Editing a helical minibinder against a Micrarchaeota DNA-binding domain

The surface this binder covered was mostly helical, with a hydrophobic patch of leucine, valine and alanine alongside asparagines and several charged side chains. It belonged to the double-stranded DNA-binding domain protein from Candidatus Micrarchaeota, and the sequence used may be just one domain of that protein.

Target sequence: MSEEEELEQIKKKKLEAKKANEQLKATLRVALEEGAYNRIMNVAVANEELYLTAAKNVLVYYKRTGRKMNEVDLLSLLRAIKEQTETKTTITFHKK

Starting minibinder, 71 residues: SAEEVLKRIDELISILRELGAENDVKFESYVFVLEVMRERIEEGKASEEKMEKFKDFMEQVLIDIIKRLAQ

The two are predicted to dock like this:
Amino acid sequence: MSEEEELEQIKKKKLEAKKANEQLKATLRVALEEGAYNRIMNVAVANEELYLTAAKNVLVYYKRTGRKMNEVDLLSLLRAIKEQTETKTTITFHKK
Amino acid sequence: SAEEVLKRIDELISILRELGAENDVKFESYVFVLEVMRERIEEGKASEEKMEKFKDFMEQVLIDIIKRLAQ
């Protein structure tokens, strides 16, 4: 694969990722009440990994129940995810 | 600087809690996000671009605090 072909492949992957991210946002607007949508977008600014994990759970909840997740439910979900992530991180950092 | 941002984060968290964030899901979520931002900075995982977005978010939080106080 030439350098020109590698550069074009990278550009195509970036465009596909941008398009996928826009699709995710559009889907989250359907799956979340307006306040909850605004809250999860703030999480995306702060921590993309936490955002993506939360988004996955929101979509599973919506698919299972047919209900939009509200702000209270979203915050509870975010806290549960963060606690699991912090516990794993804390254990790793205490290997001294 | 990162130190100025961290100080500002802690100030906003304090103000939000004094305003009763535990009884207001919007303010409670602001505290949550500010704590996540604080951790990212302390871990050294916040680029300059990310730091500017953090500052923008903190301005949004401050605006909402001022609106609450004006009511």

Every structure and outcome here reflects a prediction model's view of the interface, not a lab measurement.

At the start, most of the binder's contacts came from its second helix. Binder F32 lay against target L50, L75, L78, R79 and K82, while binder E28 and E39 formed salt bridges with target R79 and K82, respectively. Binder V33, V36, M37 and R40 ran along the target stretch from N42 to N47, joined by F54 and F57 from the binder's third helix. Each round was built on, and compared with, the best design up to that point, which I call the parent sequence.

Round 1 made the edit V25T, and predicted affinity was lower. Binder V25, on helix 2, had rested against target E71 and V72. Threonine kept those contacts, and binder V33 even picked up target V43, so lost contacts did not account for the result. Threonine has nearly the shape of valine but swaps a methyl for a hydroxyl, and partly burying that polar group beside target V72 may have been the cost. The starting design remained the parent sequence.

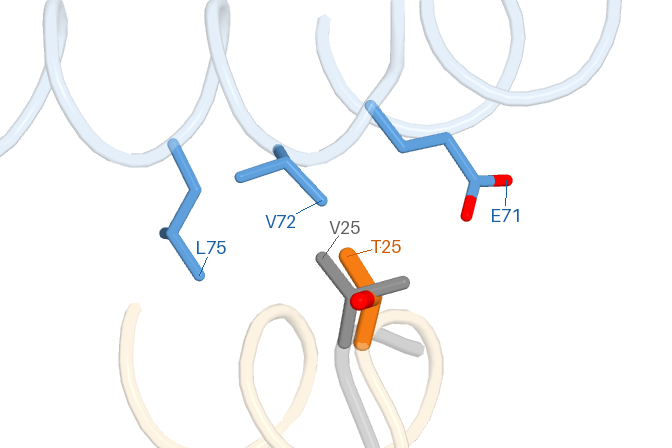
Binder V25T beside target E71, V72 and L75, with the old side chain in gray, the new one in orange and target residues in blue. These views use one predicted model apiece and draw its polar contacts as dashes; the discussion ignores those that don't recur across predictions.

Round 2 tried S29G, which gave higher predicted affinity. The serine on binder helix 2 had sat against target R39, whereas glycine only grazed target R39 and L75. New contacts appeared around it: binder K26 made a backbone hydrogen bond to target R39, binder Y30 settled against the same arginine, and binder K53 reached target V45. Glycine usually costs a helix some stability, but here removing the side chain plausibly let the neighbours fit more closely around the arginine. S29G was carried forward.

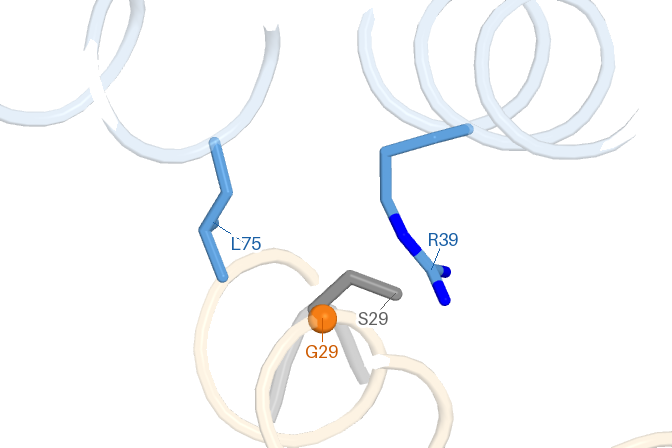
Binder S29G with target R39 and L75.

Round 3 combined R40E and F54G, and predicted affinity came out much lower. Binder R40 on helix 2 had touched target N47, and binder F54 on helix 3 had covered target V45 and A46. After the edits, the model could not place the binder reliably. Losing an aromatic ring over small hydrophobic residues could have done that, but reversing the charge at position 40 could also have contributed, and the two were not separated. Neither was kept.

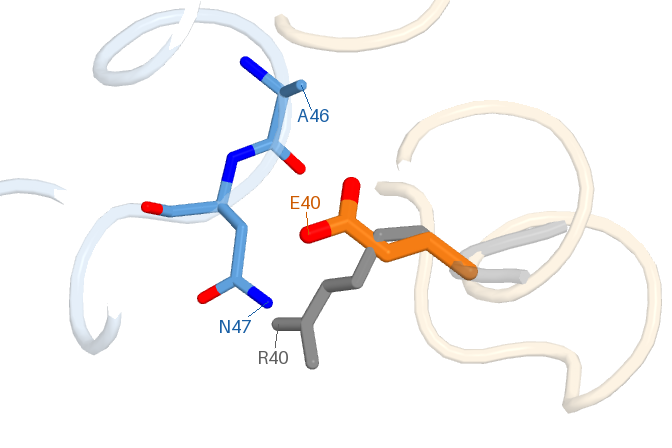
Binder R40E near target A46 and N47, with the variant overlaid on the parent sequence's pose.

In round 4, E39W and R40L together led to much lower predicted affinity. Binder E39 had paired with target K82, but tryptophan found no lasting partner. Leucine at 40 gave up the arginine's contact with target N47 and only brushed target A46, although binder V36 gained a contact with target K82. My reading is that this end of helix 2 faced polar groups with which hydrophobic side chains could not pair, though the loss could not be assigned to either edit. Both were dropped.

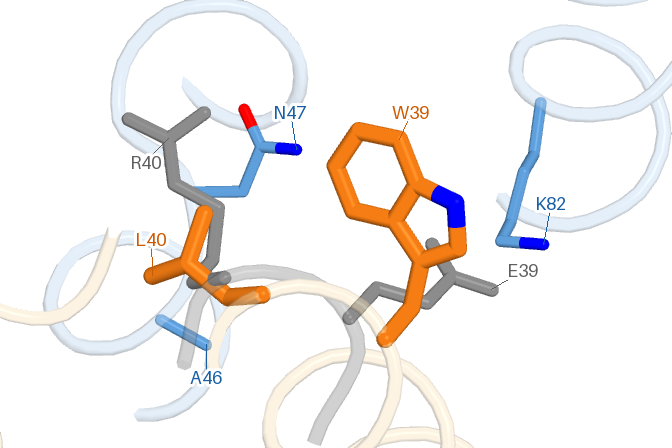
Binder E39W and R40L with target A46, N47 and K82.

Round 5 introduced V36A, and the predicted affinity was lower than the parent sequence's. This helix 2 valine had nestled against target A46, N47 and L50. Alanine made only a glancing contact with A46, and binder R40 also came away from target N47. Alanine is a good helix former, but it probably left empty some space that the branched valine had filled. Valine stayed.

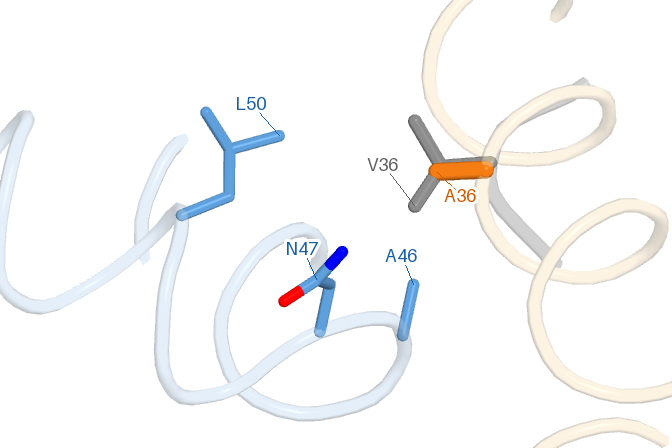
Binder V36A facing target A46, N47 and L50.

Round 6 brought in M51R, and predicted affinity was higher. Neither methionine nor arginine at this helix 3 position made a persistent contact with the target, and the only contact change was that binder K53 left target V45. The contacts did not explain the gain. An effect on the binder's own fold or surface charge was possible, but that is a guess. M51R joined S29G in the parent sequence.

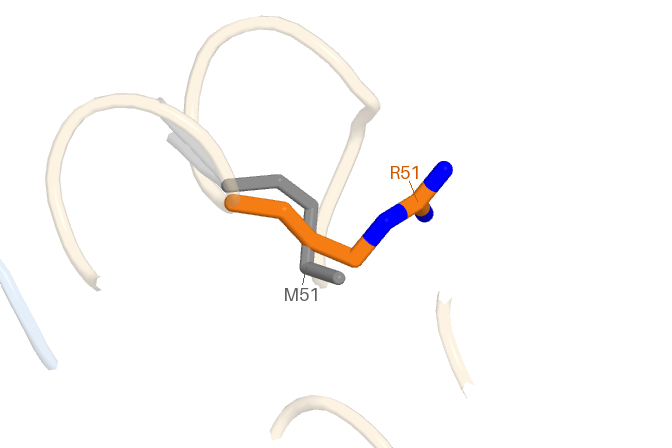
Binder M51R, with no target residue close enough to draw.

With Y30F in round 7, predicted affinity dropped. Binder Y30 on helix 2 had leaned on target R39 since round 2, while phenylalanine hardly reached it. The two side chains differ only by a hydroxyl, so the extra reach or polarity of that group presumably helped hold the ring against the arginine. Tyrosine was retained.

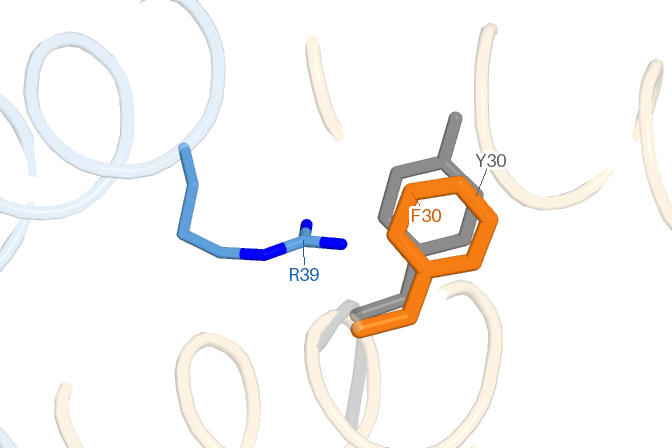
Binder Y30F next to target R39.

Round 8 tested E28A, which lowered predicted affinity. The glutamate on binder helix 2 had lain along target L75 and R79 and formed a salt bridge with R79. Alanine just skimmed both residues and had no charge to offer. A new hydrogen bond from binder K50 to the backbone of target V45 was apparently too little to make up for the missing ion pair. The edit was discarded.

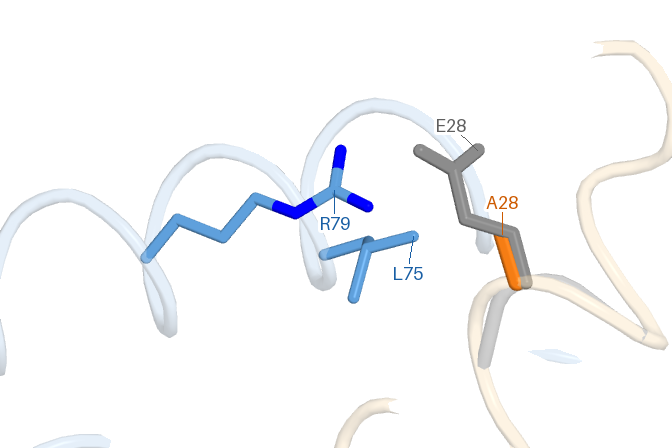
Binder E28A with target L75 and R79.

Round 9 paired E28D with R40Q, and predicted affinity rose. Aspartate at binder position 28 kept the salt bridge to target R79 while giving up the glutamate's packing against target L75 and R79. Glutamine at 40 touched target N47 as arginine had, and binder K50 gained a hydrogen bond to the backbone of target A46. Taken with round 8, this suggested that charge mattered more than length at position 28. A neutral amide is also a reasonable neighbour for an asparagine, but neither edit was tested alone, so the credit belonged to the pair. Both entered the parent sequence, alongside S29G and M51R.

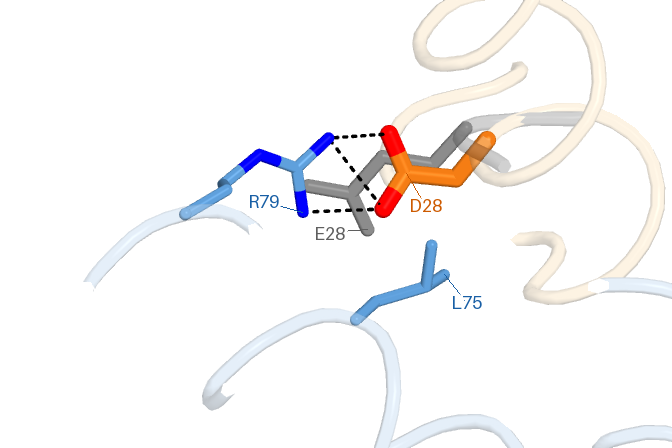
Binder E28D with target L75 and R79.

The edit in round 10 was M37H, and it left predicted affinity much lower. Binder M37 on helix 2 had covered target A46, whereas histidine held no consistent contact. The binder shifted on the target, losing both the contact between its Y30 and target R39 and the hydrogen bond from its K50 to target A46. A flexible, nonpolar methionine can mould itself around an alanine in a way that a rigid, polar ring probably could not. Methionine stayed in place.

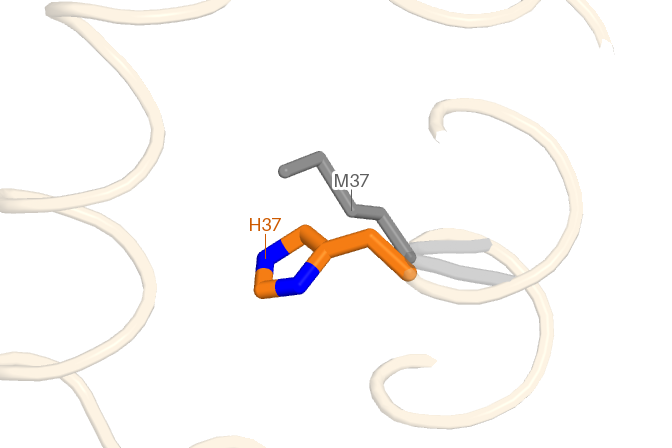
Binder M37H, with the earlier binder overlaid on the new pose and no target residue close enough to draw.

Round 11 applied V36A to the updated parent sequence, and predicted affinity was much lower. Binder V36 had still been touching target A46, N47 and L50, and with alanine there the model settled on no dependable binding arrangement. The same edit had cost less in round 5, so its effect evidently depended on the rest of the sequence. It was not adopted.

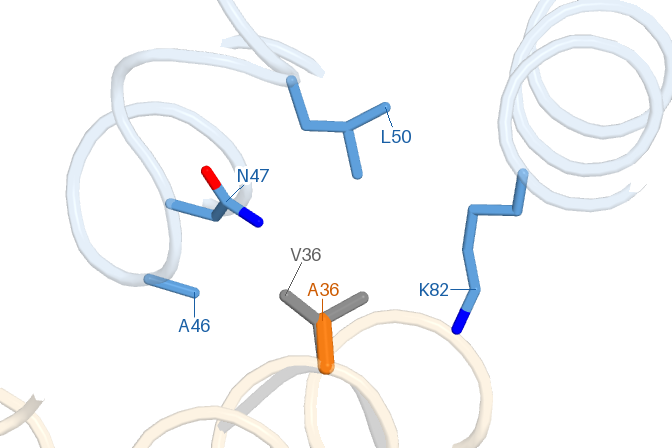
Binder V36A near target A46, N47, L50 and K82, with the variant overlaid on the parent sequence's pose.

Round 12 put V36A and M37H together, giving much lower predicted affinity. These adjacent binder residues had both met target A46, with the valine also reaching target N47 and L50. The variant could not be positioned with any certainty. Each edit had already been damaging alone on this parent sequence, and there was no sign that the smaller alanine made useful room for the histidine. The parent sequence was unchanged.

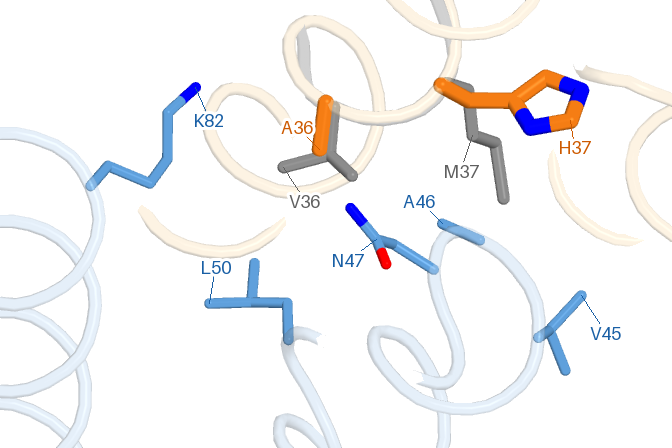
Binder V36A and M37H near target V45, A46, N47, L50 and K82, with the variant overlaid on the parent sequence's pose.

For V33Y, in round 13, predicted affinity fell sharply. Binder V33 had sat against target N42, in the middle of the contact face of helix 2. With tyrosine, the model found no trustworthy placement for the binder. The likeliest reason was that a large ring did not fit where the binder and target helices ran close together. Valine was kept.

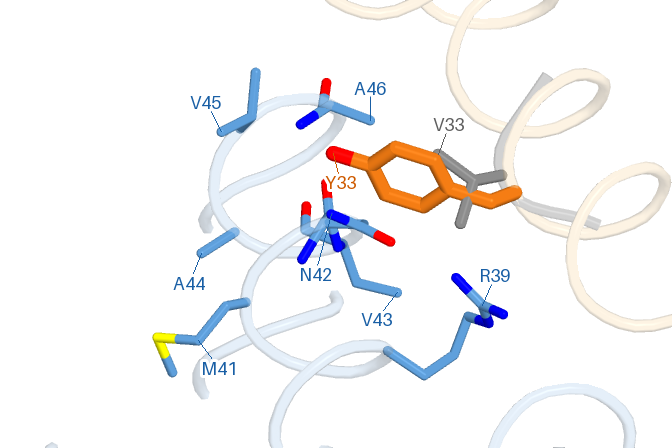
Binder V33Y near target R39 and M41 through A46, with the variant overlaid on the parent sequence's pose.

Round 14 made the edit D10N, and predicted affinity was about the same. This position lay on binder helix 1, and neither aspartate nor asparagine engaged the target in a sustained way. Removing a charge away from the interface, with little change in shape, seemed to matter little. The edit was not carried forward.

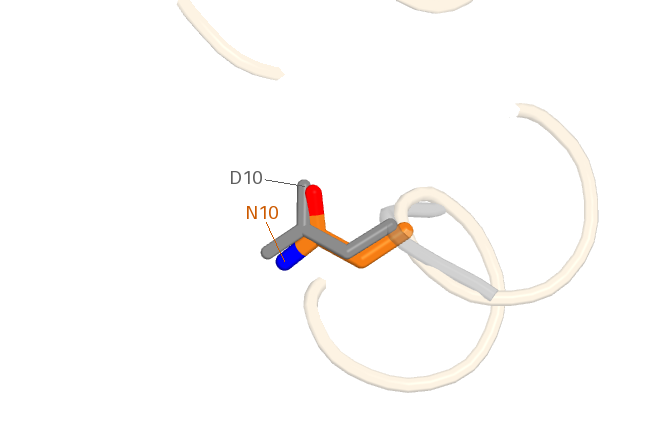
Binder D10N, with no target residue close enough to draw.

Round 15 combined V33T and E39K, for a much lower predicted affinity. Binder V33 had touched target N42 and binder E39 had bridged to target K82, but the variant's position on the target was too uncertain to read contacts from. Lysine at 39 might look attractive because target E86 was nearby, yet it would also put a positive charge next to target K82. Threonine, meanwhile, added polarity at a packed site. Either or both could have been responsible, and both were dropped.

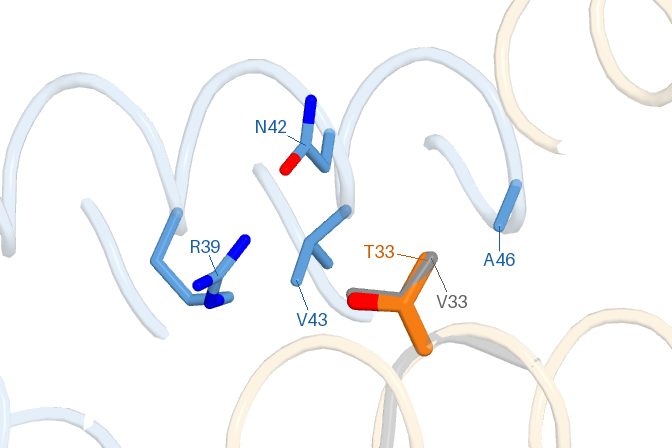
Binder V33T near target R39, N42, V43 and A46, with the variant overlaid on the parent sequence's pose.

In round 16, V36A came with I66K, and predicted affinity was essentially unchanged. Alanine at binder position 36 again lost the valine's packing on target A46, N47 and L50, keeping only a light touch on A46. Binder position 66, on helix 3, had no stable target contact as either isoleucine or lysine. Since V36A alone had been very costly on this same parent sequence, I66K appeared to offset it, for reasons the contacts did not reveal. The pair offered no gain and was not kept.

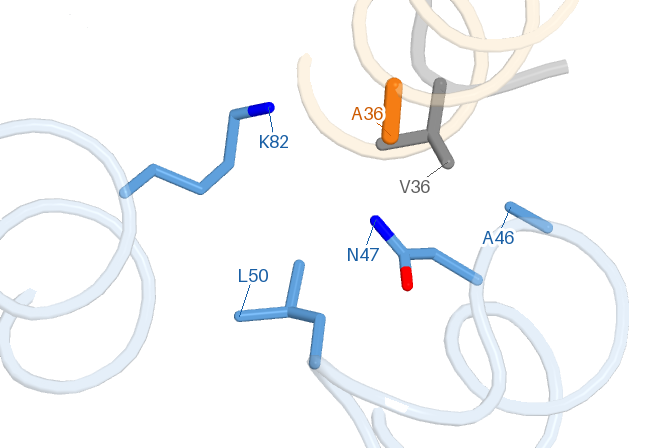
Binder V36A with target A46, N47, L50 and K82.

Round 17 tried E39G, and predicted affinity was much lower. Binder E39 had formed its salt bridge with target K82 despite the like charge of target E86 close by. With glycine, the model no longer docked the binder convincingly. Glycine may have loosened helix 2, but every variant that replaced this glutamate fared badly, which was consistent with the salt bridge being important. E39 stayed.

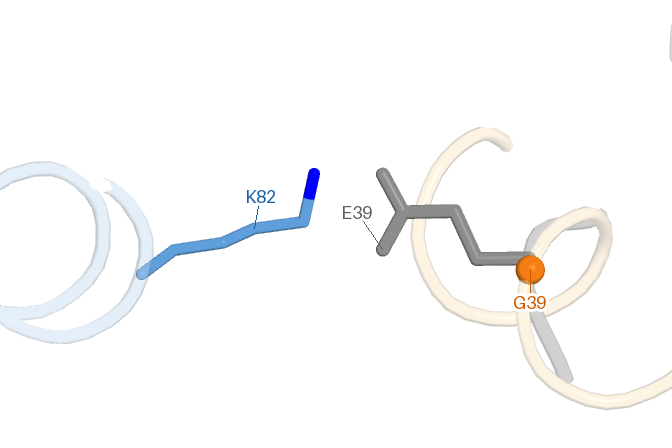
Binder E39G beside target K82.

The best design overall was the one from round 9, carrying E28D, S29G, R40Q and M51R. Its predicted affinity was much higher than the starting design's, and its interface was modelled with confidence.

Final sequence: SAEEVLKRIDELISILRELGAENDVKFDGYVFVLEVMREQIEEGKASEEKREKFKDFMEQVLIDIIKRLAQ

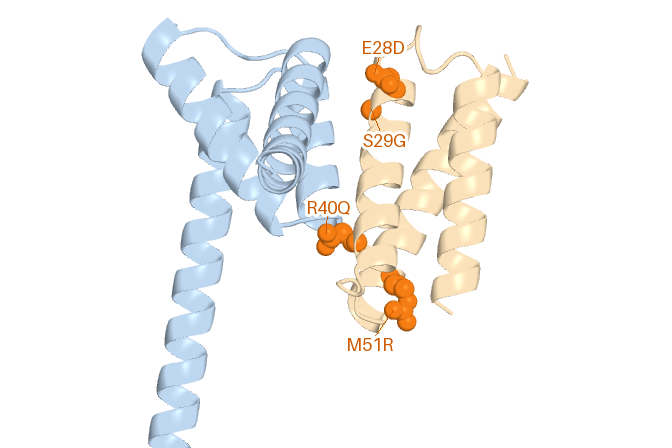
The whole final complex, with the target in pale blue, the binder in pale orange and the side chains that differ from the start as orange spheres.

Against this target, the predictions favored a binder helix with a closely fitted nonpolar face. Binder V25 met target E71 and V72, V33 met target N42, and V36 and M37 covered the area around target A46. Binder F32 lay across the target's leucine patch, with F54 and F57 adding cover from helix 3, although none of these phenylalanines was tested alone. On either side of that centre, the predictions favored acidic residues at binder positions 28 and 39, facing target R79 and K82. Near target R39 they preferred glycine at binder position 29 and tyrosine at 30. Glutamine at 40 suited target N47 as part of a paired edit, and arginine at 51 helped without a direct contact.

The changes to avoid, as far as the predictions went, were removing either of those acidic side chains, putting threonine at binder position 25 or histidine at 37, crowding position 33 with a large ring, and taking the hydroxyl off Y30. Shrinking V36 to alanine was also risky, since it was tolerated only alongside I66K and never raised predicted affinity.